Fitting an antibody to the surface of MiaA

How does an antibody hold a surface that is part greasy helix, part exposed backbone, and dotted with charges of both signs? That was the problem posed by this site on MiaA, the tRNA (adenosine(37)-N6)-dimethylallyltransferase of Gammaproteobacteria. All the structures and binding verdicts here came from computation, and none from experiment.

The target sequence: PKAIFLMGPTASGKTALAIELRKILPVELISVDSARIYKGMDIGTAKPNAEELLAAPHRLLDIRDPSQAYSAADFRRDALAEMADITAAGRIPLLVGGTMLYFKALLEGLSPLP

The starting antibody Fv: VH: QVQLKESGPGLVAPSQSLSITCTVSGFSLTSYEVNWVRQPPGKGLEWLGMILSDGLTFYNSALKSRLSISKDNSKSQVFLKMNSLHTDDTARYYCARSYSNTMAYWGQGTTLTVSS VL: DIQMTQSPASLSASVGETVTITCRASGNIGDDLAWYQQKQGKSPQLLVYYASNLADGVPSRFSGSGSGTQYSLKINSLQPEDFGSYYCQHHDDVPMTFGGGTKLEIK

In silico complex, binder last:
């Protein structure tokens, strides 16, 4: 299975690039950002706005209440599940964000995917 | 209640190896990450490495060749091993539980002195 | 590796004063910054997570701010129990580097 990793710091234009990539590839986006996991932590997190989300929906965005724990291992588990679902649907996972620990946990823990 | 407690040898000669055990209670090692941090006397904090709930490890790049972190989930223990000790490794060693990538719970630490 | 530059290294202040401690990252770490307090002889304690969120039980006189590469910890109306050492730490990547620390002393 193939996946595309779009890594970079906050405000680097990753969302805009991801929107352009959706025009030419059958990608579905997975958010890789530790703070963006949490509902209501919108100020200072650079979350995509409503217009951007209409153009490029993101998985794993706003999936936890801020009072709930979410670890790098939780991200790896959830991201692998989303990647499997996207691949099974004939699309390509596009992982976009800036939390490098999460990317490393996913990449270094990857065995061959089924 | 979440608790972590470090235990180690206290005094070790240079060039030998260190093993420090972190015994945890109040949570499962299959659900939470554990970090190791040290603090030389009178100095700041230095991150050494971590072990994720699923066993994946990451290490401080400067110390990676000498460090090994492992755990035994059934015994609620995390182990820090360090080879080829130098006097510069004299420090207080802490284990800490990560919660959402931050260290909210710390052990009391154990002092290691590396001296001839 | 991302380096964290913390300033000042030491700071003297009186009870009732307001102080600010800063931390700069050598690369963009977004909101992945934590602040810790360490009183002499004790383990560090988490004060602020994700740059601006107070940990449970931390008094409202503490506040964190910043994003990207520049961060601050502000302590309003210092109390006697606030004196000690303060550390920033990023958790965006490994190694999760600490700042060099700030020792806050009674003037």
């Amino acid at each position: 299975p193939k996946a595309i990793f779009l890594m970079g710091p906050t405000a680097s234009g990753k969302t805009a690039l991801a929107i352009e990539l959706r025009k030419i590839l059958p990608v579905e986006l997975i958010s890789v950002d530790s703070a963006r996991i949490y509902k209501g932590m919108d100020i200072g997190t650079a979350k995509p706005n409503a217009e951007e989300l209409l153009a490029a929906p993101h998985r794993l965005l706003d999936i936890r209440d801020p009072s709930q724990a979410y670890s790098a291992a939780d991200f790896r588990r959830d991201a692998l599940a989303e990647m499997a679902d996207i691949t099974a649907a004939g699309r390509i996972p596009l992982l976009v964000g800036g939390t490098m620990l999460y990317f490393k946990a996913l990449l270094e823990g990857l065995s061959p995917l089924p | 209640q979440v608790q972590l407690k470090e235990s180690g040898p206290g005094l070790v000669a240079p060039s030998q190896s260190l093993s420090i055990t972190c015994t945890v209670s109040g949570f499962s090692l299959t659900s939470y990450e554990v970090n190791w941090v040290r603090q030389p006397p009178g100095k700041g904090l230095e991150w050494l490495g971590m072990i994720l709930s699923d066993g994946l490890t990451f290490y401080n790049s400067a110390l990676k060749s000498r460090l090994s972190i492992s755990k035994d989930n059934s015994k609620s223990q995390v182990f820090l091993k360090m080879n080829s000790l130098h006097t510069d490794d004299t420090a207080r060693y802490y284990c800490a539980r990560s919660y959402s990538n931050t260290m909210a719970y710390w052990g009391q630490g154990t002092t290691l002195t590396v001296s001839s | 590796d991302i380096q964290m530059t913390q300033s000042p290294a030491s700071l003297s202040a009186s009870v009732g004063e307001t102080v600010t401690i800063t931390c700069r990252a050598s690369g963009n770490i977004g909101d992945d910054l934590a602040w810790y307090q360490q009183k002499q002889g004790k383990s560090p304690q988490l004060l602020v997570y994700y740059a601006s969120n107070l940990a449970d039980g931390v008094p409202s006189r503490f506040s964190g701010s910043g994003s990207g590469t520049q961060y601050s910890l502000k302590i309003n109306s210092l109390q006697p129990e606030d004196f000690g050492s303060y550390y920033c730490q990023h958790h965006d990547d490994v190694p999760m580097t600490f700042g060099g620390g700030t020792k806050l002393e009674i003037k």

Binder residues are marked HC or LC for heavy or light chain, and unmarked residues belong to MiaA. Numbering runs sequentially along each chain. A script chose the mutations, and each design was compared with its parent, the best design up to then.

The first design combined HC Phe58→Val with LC Asn28→Phe, and predicted affinity decreased sharply. HC Phe58 had rested on the helical residues Leu101, Lys104, Ala105 and Glu108, while LC Asn28 had touched Pro9. Valine may have been too short to cover that helix, but no reliable complex emerged to show it.

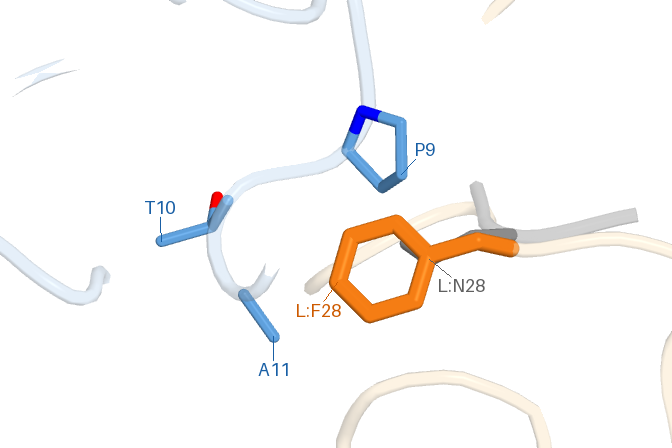
LC Asn28→Phe near Pro9 and Thr10, with the old side chain gray, the new one orange and target residues blue. Dashes in these pictures mark polar contacts in a single prediction; the text counts only contacts that most of the models share.

HC Phe58→Leu with HC Ser100→Phe left predicted binding about unchanged. The leucine only grazed Leu101 and Glu108. HC Phe100 exchanged the serine's hydrogen bonds to Tyr38 and the Tyr70 backbone for contact with Tyr38, Gln68 and Ala69, while HC Tyr99 lost Ala69. Gains and losses may have canceled.

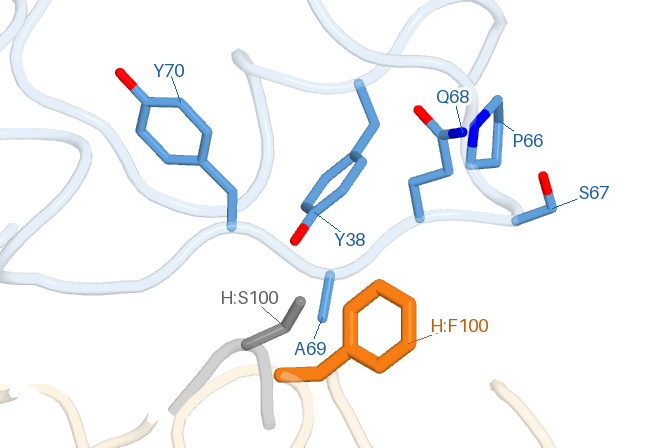
HC Ser100→Phe beside Tyr38, Gln68, Ala69 and Tyr70.

Next came HC Ser100→Gly and LC Met96→Phe, which the calculation disfavored. Glycine removed the hydroxyl available to Tyr38, and a rigid ring replaced the flexible methionine that had met Leu101. Either could have mattered, and the model was too uncertain to say.

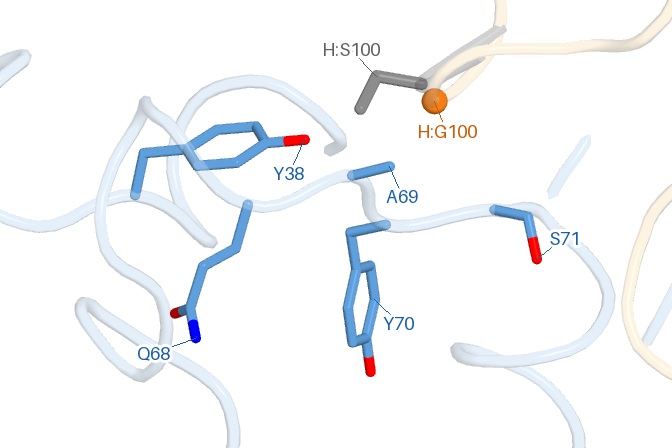
HC Ser100→Gly near Tyr38 and Tyr70.

With LC Asn28→Asp and LC Asp92→Leu, the predicted effect was neutral. LC Asp28 still touched Pro9. LC Leu92 added contact with Thr99 and kept the backbone hydrogen bonds to Met100 and Leu101, which need no particular side chain. Elsewhere, HC Asn101 reached Tyr102, but the heavy chain lost bonds to the Ala69 and Ala72 backbones.

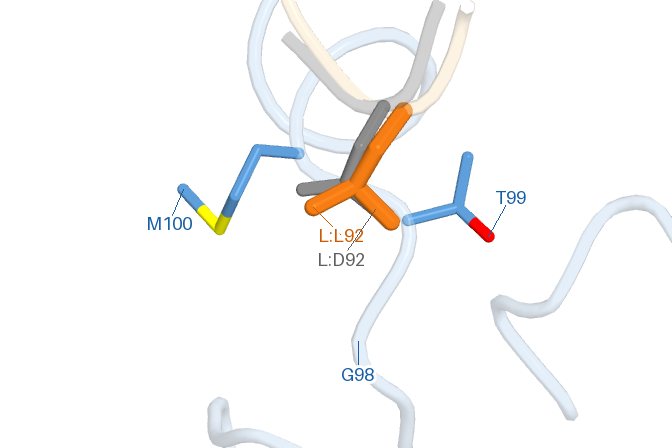
LC Asp92→Leu beside Gly98, Thr99 and Met100.

Pairing HC Tyr99→Ile with LC Asp93→Lys was expected to hurt badly. The tyrosine had lain against Ala69 and bonded to its backbone, and the aspartate had formed a salt bridge with Lys104. Setting lysine opposite lysine was a plausible cause, though no dependable structure resulted.

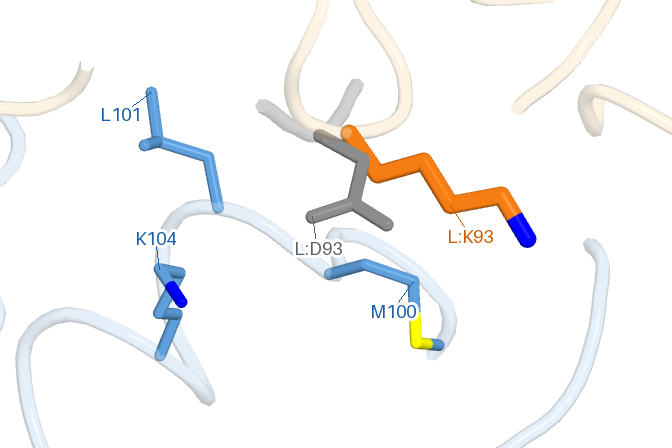
LC Asp93→Lys near Met100, Leu101 and Lys104.

For HC Ser100→His with LC Asp92→Tyr, predicted affinity increased. The histidine gave up the Tyr70 bond but both hydrogen-bonded to Tyr38 and leaned against it, as a polar ring can. LC Tyr92 kept its backbone bonds and covered Gly98 and Met100. The added contact apparently outweighed HC Tyr99 losing Ala69, and this design became the parent.

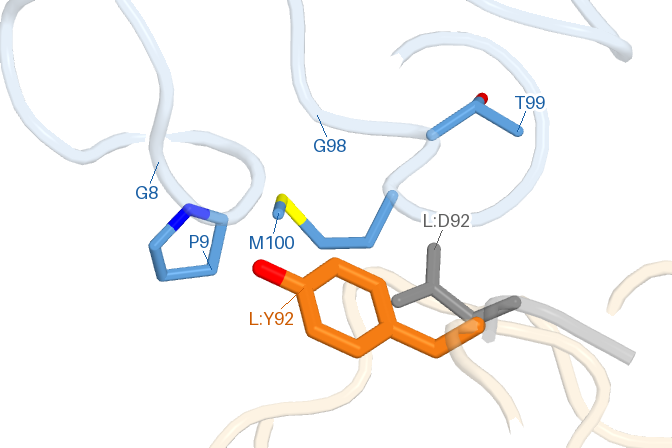
LC Asp92→Tyr beside Gly98, Thr99 and Met100.

LC Asp32→Trp together with LC Tyr92→Arg gave weaker predicted binding. The aspartate had only skimmed Ser34, Gly98 and Thr99, whereas the tryptophan bonded to Ser34 and pressed against Asp33, Gly98 and Thr99. The arginine added a bond to the Gly98 backbone, while HC Phe58 lost Glu108. Two large side chains may have crowded one loop.

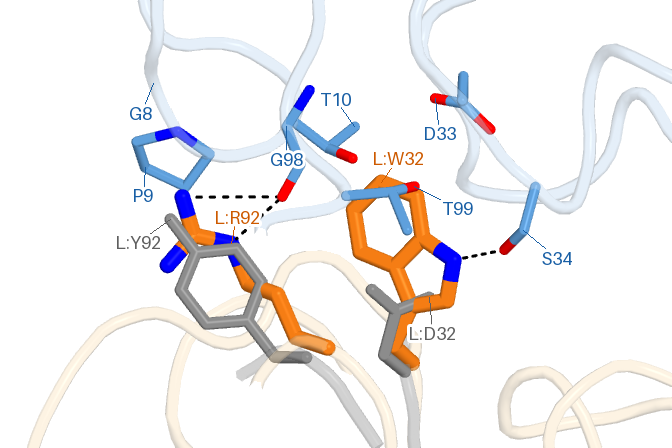
LC Tyr92→Arg and LC Asp32→Trp around Asp33, Ser34, Gly98 and Thr99.

The predicted effect of HC Leu56→Gln with LC Gly30→Arg was negative. The glutamine replaced the leucine's contact with Arg76 and Glu108 with hydrogen bonds to both and to the Ala105 backbone. Where glycine had only brushed Thr10, arginine formed a salt bridge with Asp33 but also approached the positive Arg36. That repulsion, or the cost of stripping water from polar groups, may have outweighed the new bonds.

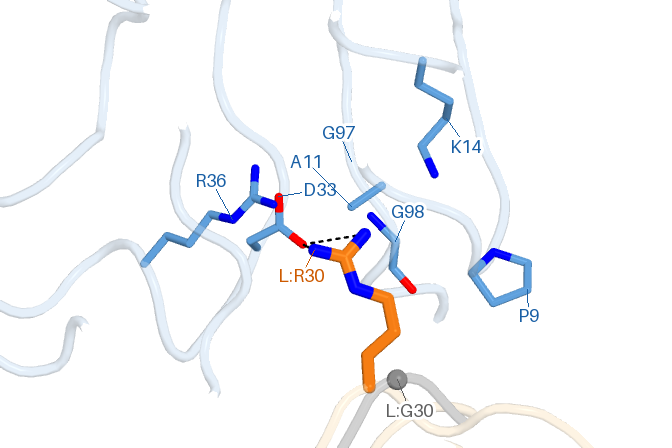
LC Gly30→Arg among Pro9, Asp33, Arg36 and Gly98.

LC Tyr92→Gln and LC Val94→Thr together made no real difference to predicted affinity. The glutamine traded the ring's cover of Gly98 for a bond to its backbone, and the threonine hydrogen-bonded to Lys104, which valine had hardly reached. Such bonds may gain little when they replace bonds to water, and the parent stayed.

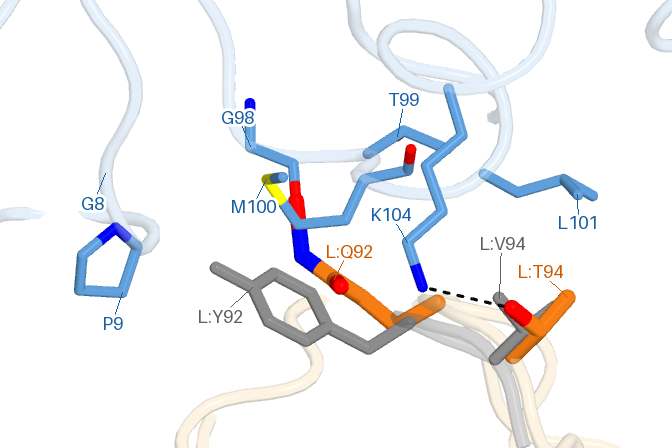
LC Tyr92→Gln and LC Val94→Thr near Gly98, Met100 and Lys104.

Then came HC Phe58→His with LC Asp93→Glu, and predicted binding was far weaker. Both looked conservative, but histidine offered Leu101 a more polar ring, and glutamate lengthened the side chain that had paired with Lys104. Without a trustworthy model, the cause remained open.

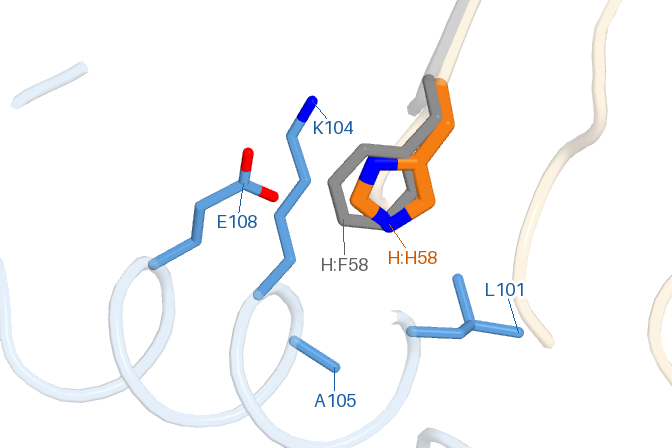
HC Phe58→His near Leu101, Lys104, Ala105 and Glu108.

HC Leu56→Arg with LC Val94→Asp was strongly disfavored by the calculation. The leucine had lain against Arg76 and Glu108, so an arginine there could have met repulsion as well as attraction. The aspartate put a charge where valine had bordered Leu101 and Lys104. No convincing complex was found to test either idea.

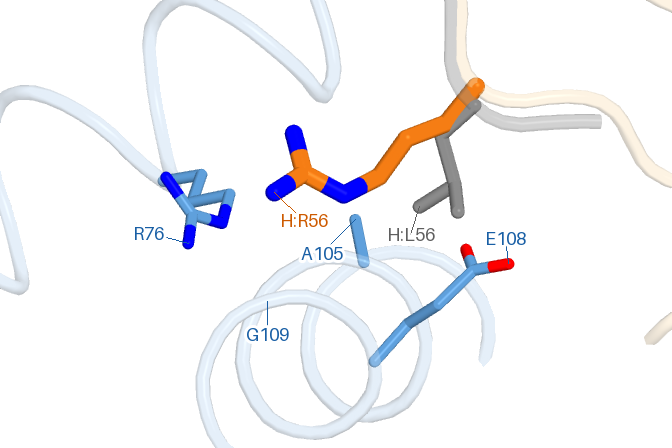
HC Leu56→Arg near Arg76, Ala105 and Glu108.

With LC Asp31→Thr and LC Tyr92→Asn, predicted affinity increased greatly. The threonine settled against Gly44, which the aspartate had scarcely touched. The asparagine kept the backbone bonds to Met100 and Leu101 and added one to the Gly98 backbone, while HC His100 reached Pro66 and HC Glu33 lost its hold on Ser71 and Ala72. Arginine and glutamine had also bonded to Gly98, so that bond alone hardly explained the gain. The shorter amide or the uncharged threonine may have fitted better, and both went into the new parent.

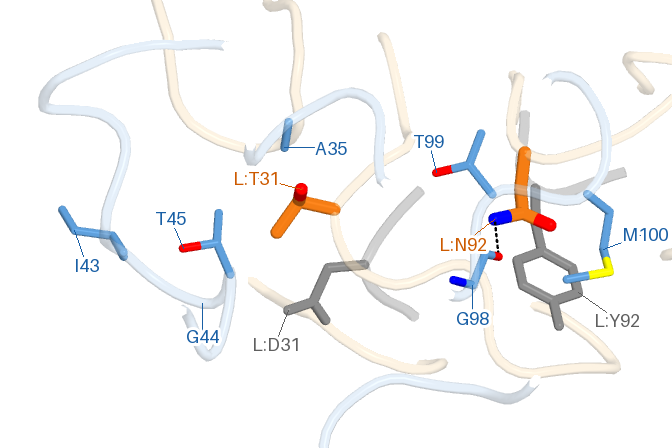
LC Tyr92→Asn and LC Asp31→Thr near Gly44, Gly98 and Met100.

HC Leu56→Ile plus LC Asp32→Tyr had a large negative predicted effect. The isoleucine kept the contacts with Arg76 and Glu108, while the tyrosine exchanged the Ser34 hydrogen bond for bonds to Asp33 and Thr99. HC Glu33 regained its contacts, but those with Tyr38 from LC Tyr50, with Pro66 and with Tyr102 were lost. A bulky ring at LC 32 may have shifted the binder.

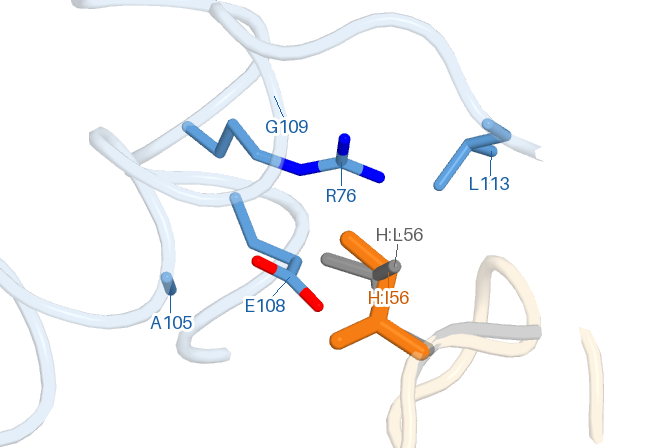
HC Leu56→Ile near Arg76, Ala105 and Glu108.

HC Tyr99→Phe with LC Asp32→Glu was expected to help. The phenylalanine gave up a bond to the Ser67 backbone but lay against both Gln68 and Ala69. The glutamate kept the Ser34 bond and, being one carbon longer, also bonded to Thr99, although it came near the like-charged Asp33. HC Leu52 gained Ala73 too. The extra contacts seemed to outweigh the repulsion, and the pair was carried forward.

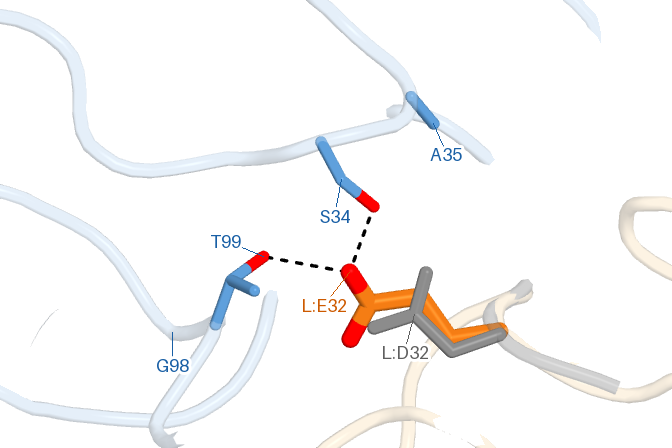
LC Asp32→Glu beside Ser34, Gly98 and Thr99.

Predicted binding became much weaker with HC Glu33→Trp and LC Tyr50→Ile. The tryptophan covered Ser71, Ala72 and Leu101, where glutamate had made little contact. However, LC Tyr50 had bonded to Ser34 and spanned Ala35, Tyr38 and Met41, and isoleucine retained only Met41. Losing that broad face probably contributed, as did HC Phe99 perhaps, which left Gln68 and Ala69.

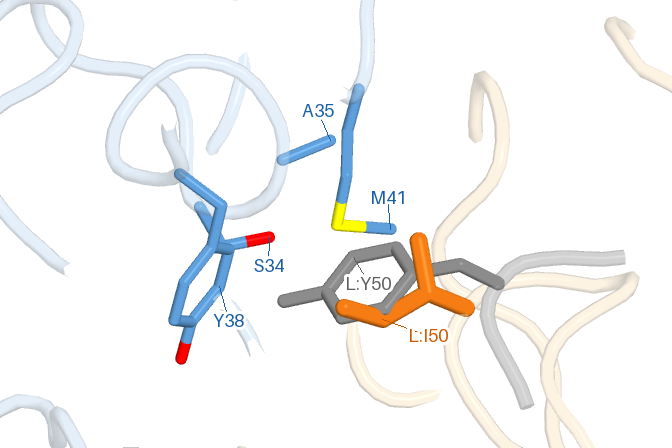
LC Tyr50→Ile near Ser34, Ala35, Tyr38 and Met41.

For HC His100→Met with LC Asn53→Val, predicted affinity decreased. The methionine still touched Tyr38 and Pro66 but lost the histidine's hydrogen bonds to both, and HC Phe99 and HC Asn101 lost their contacts. LC 53 remained at the fringe of Met41, so the missing bonds were the likelier cause.

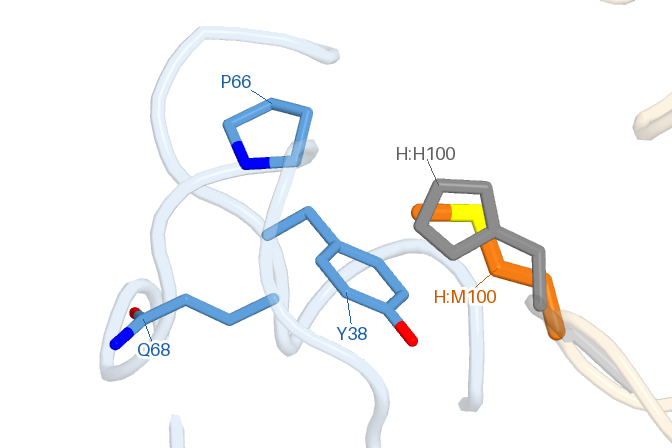
HC His100→Met beside Tyr38, Pro66 and Gln68.

The calculation heavily disfavored HC Glu33→Leu with LC Ser52→Ile. The leucine only brushed Ser71, little less than the glutamate had done, and the isoleucine made firmer contact with Ile43 than serine had. HC Phe99 lost Gln68, but these small changes did not explain so large a drop.

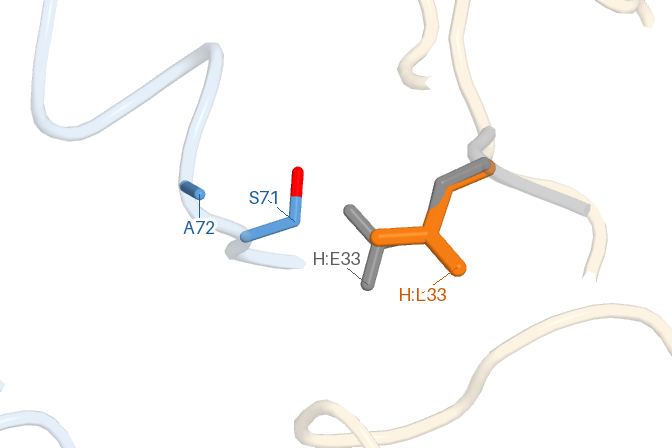
HC Glu33→Leu near Ser71 and Ala72.

The best design overall therefore carried HC Tyr99→Phe, HC Ser100→His, LC Asp31→Thr, LC Asp32→Glu and LC Asp92→Asn. Its predicted binding was far stronger than at the start, and its interface was modelled with confidence.

Its sequence: VH: QVQLKESGPGLVAPSQSLSITCTVSGFSLTSYEVNWVRQPPGKGLEWLGMILSDGLTFYNSALKSRLSISKDNSKSQVFLKMNSLHTDDTARYYCARSFHNTMAYWGQGTTLTVSS VL: DIQMTQSPASLSASVGETVTITCRASGNIGTELAWYQQKQGKSPQLLVYYASNLADGVPSRFSGSGSGTQYSLKINSLQPEDFGSYYCQHHNDVPMTFGGGTKLEIK

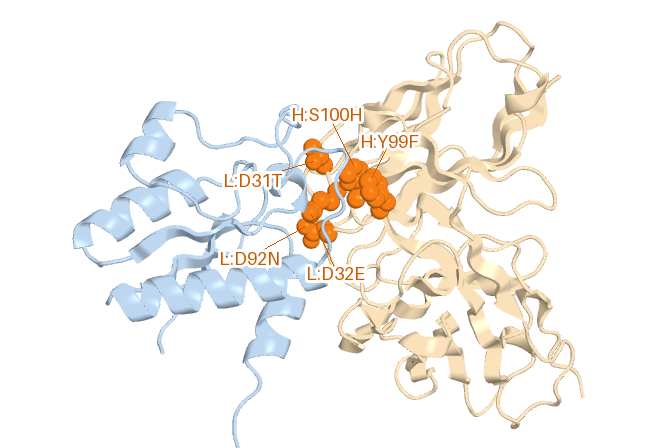
The whole final complex, with the target pale blue, the binder pale orange and side chains that differ from the start as orange spheres.

So what did this target want? Mutations came in pairs, so lessons about single positions remained inferences. Along the helices, the predictions favored nonpolar cover from HC Leu52, HC Leu56 and HC Phe58, flanked by salt bridges from HC Asp54 to Arg76 and from LC Asp93 to Lys104. Around Tyr38 and the nearby loop they favored rings: LC Tyr50 for its breadth and hydroxyl, HC Phe99 against Gln68 and Ala69, and a hydrogen-bonding histidine at HC 100. Elsewhere they favored modest polar side chains, with LC Thr31 against Gly44, LC Glu32 bridging Ser34 and Thr99, and LC Asn92 bonding to the backbone at Gly98, Met100 and Leu101.

The predictions argued against large rings at LC 32, added positive charge near Arg36, Arg76 or Lys104, valine or histidine at HC 58, and replacing LC Tyr50, HC Leu56 or even the lightly engaged HC Glu33. More contacts alone did not ensure stronger predicted binding, and the favored designs added them while keeping the main anchors in place.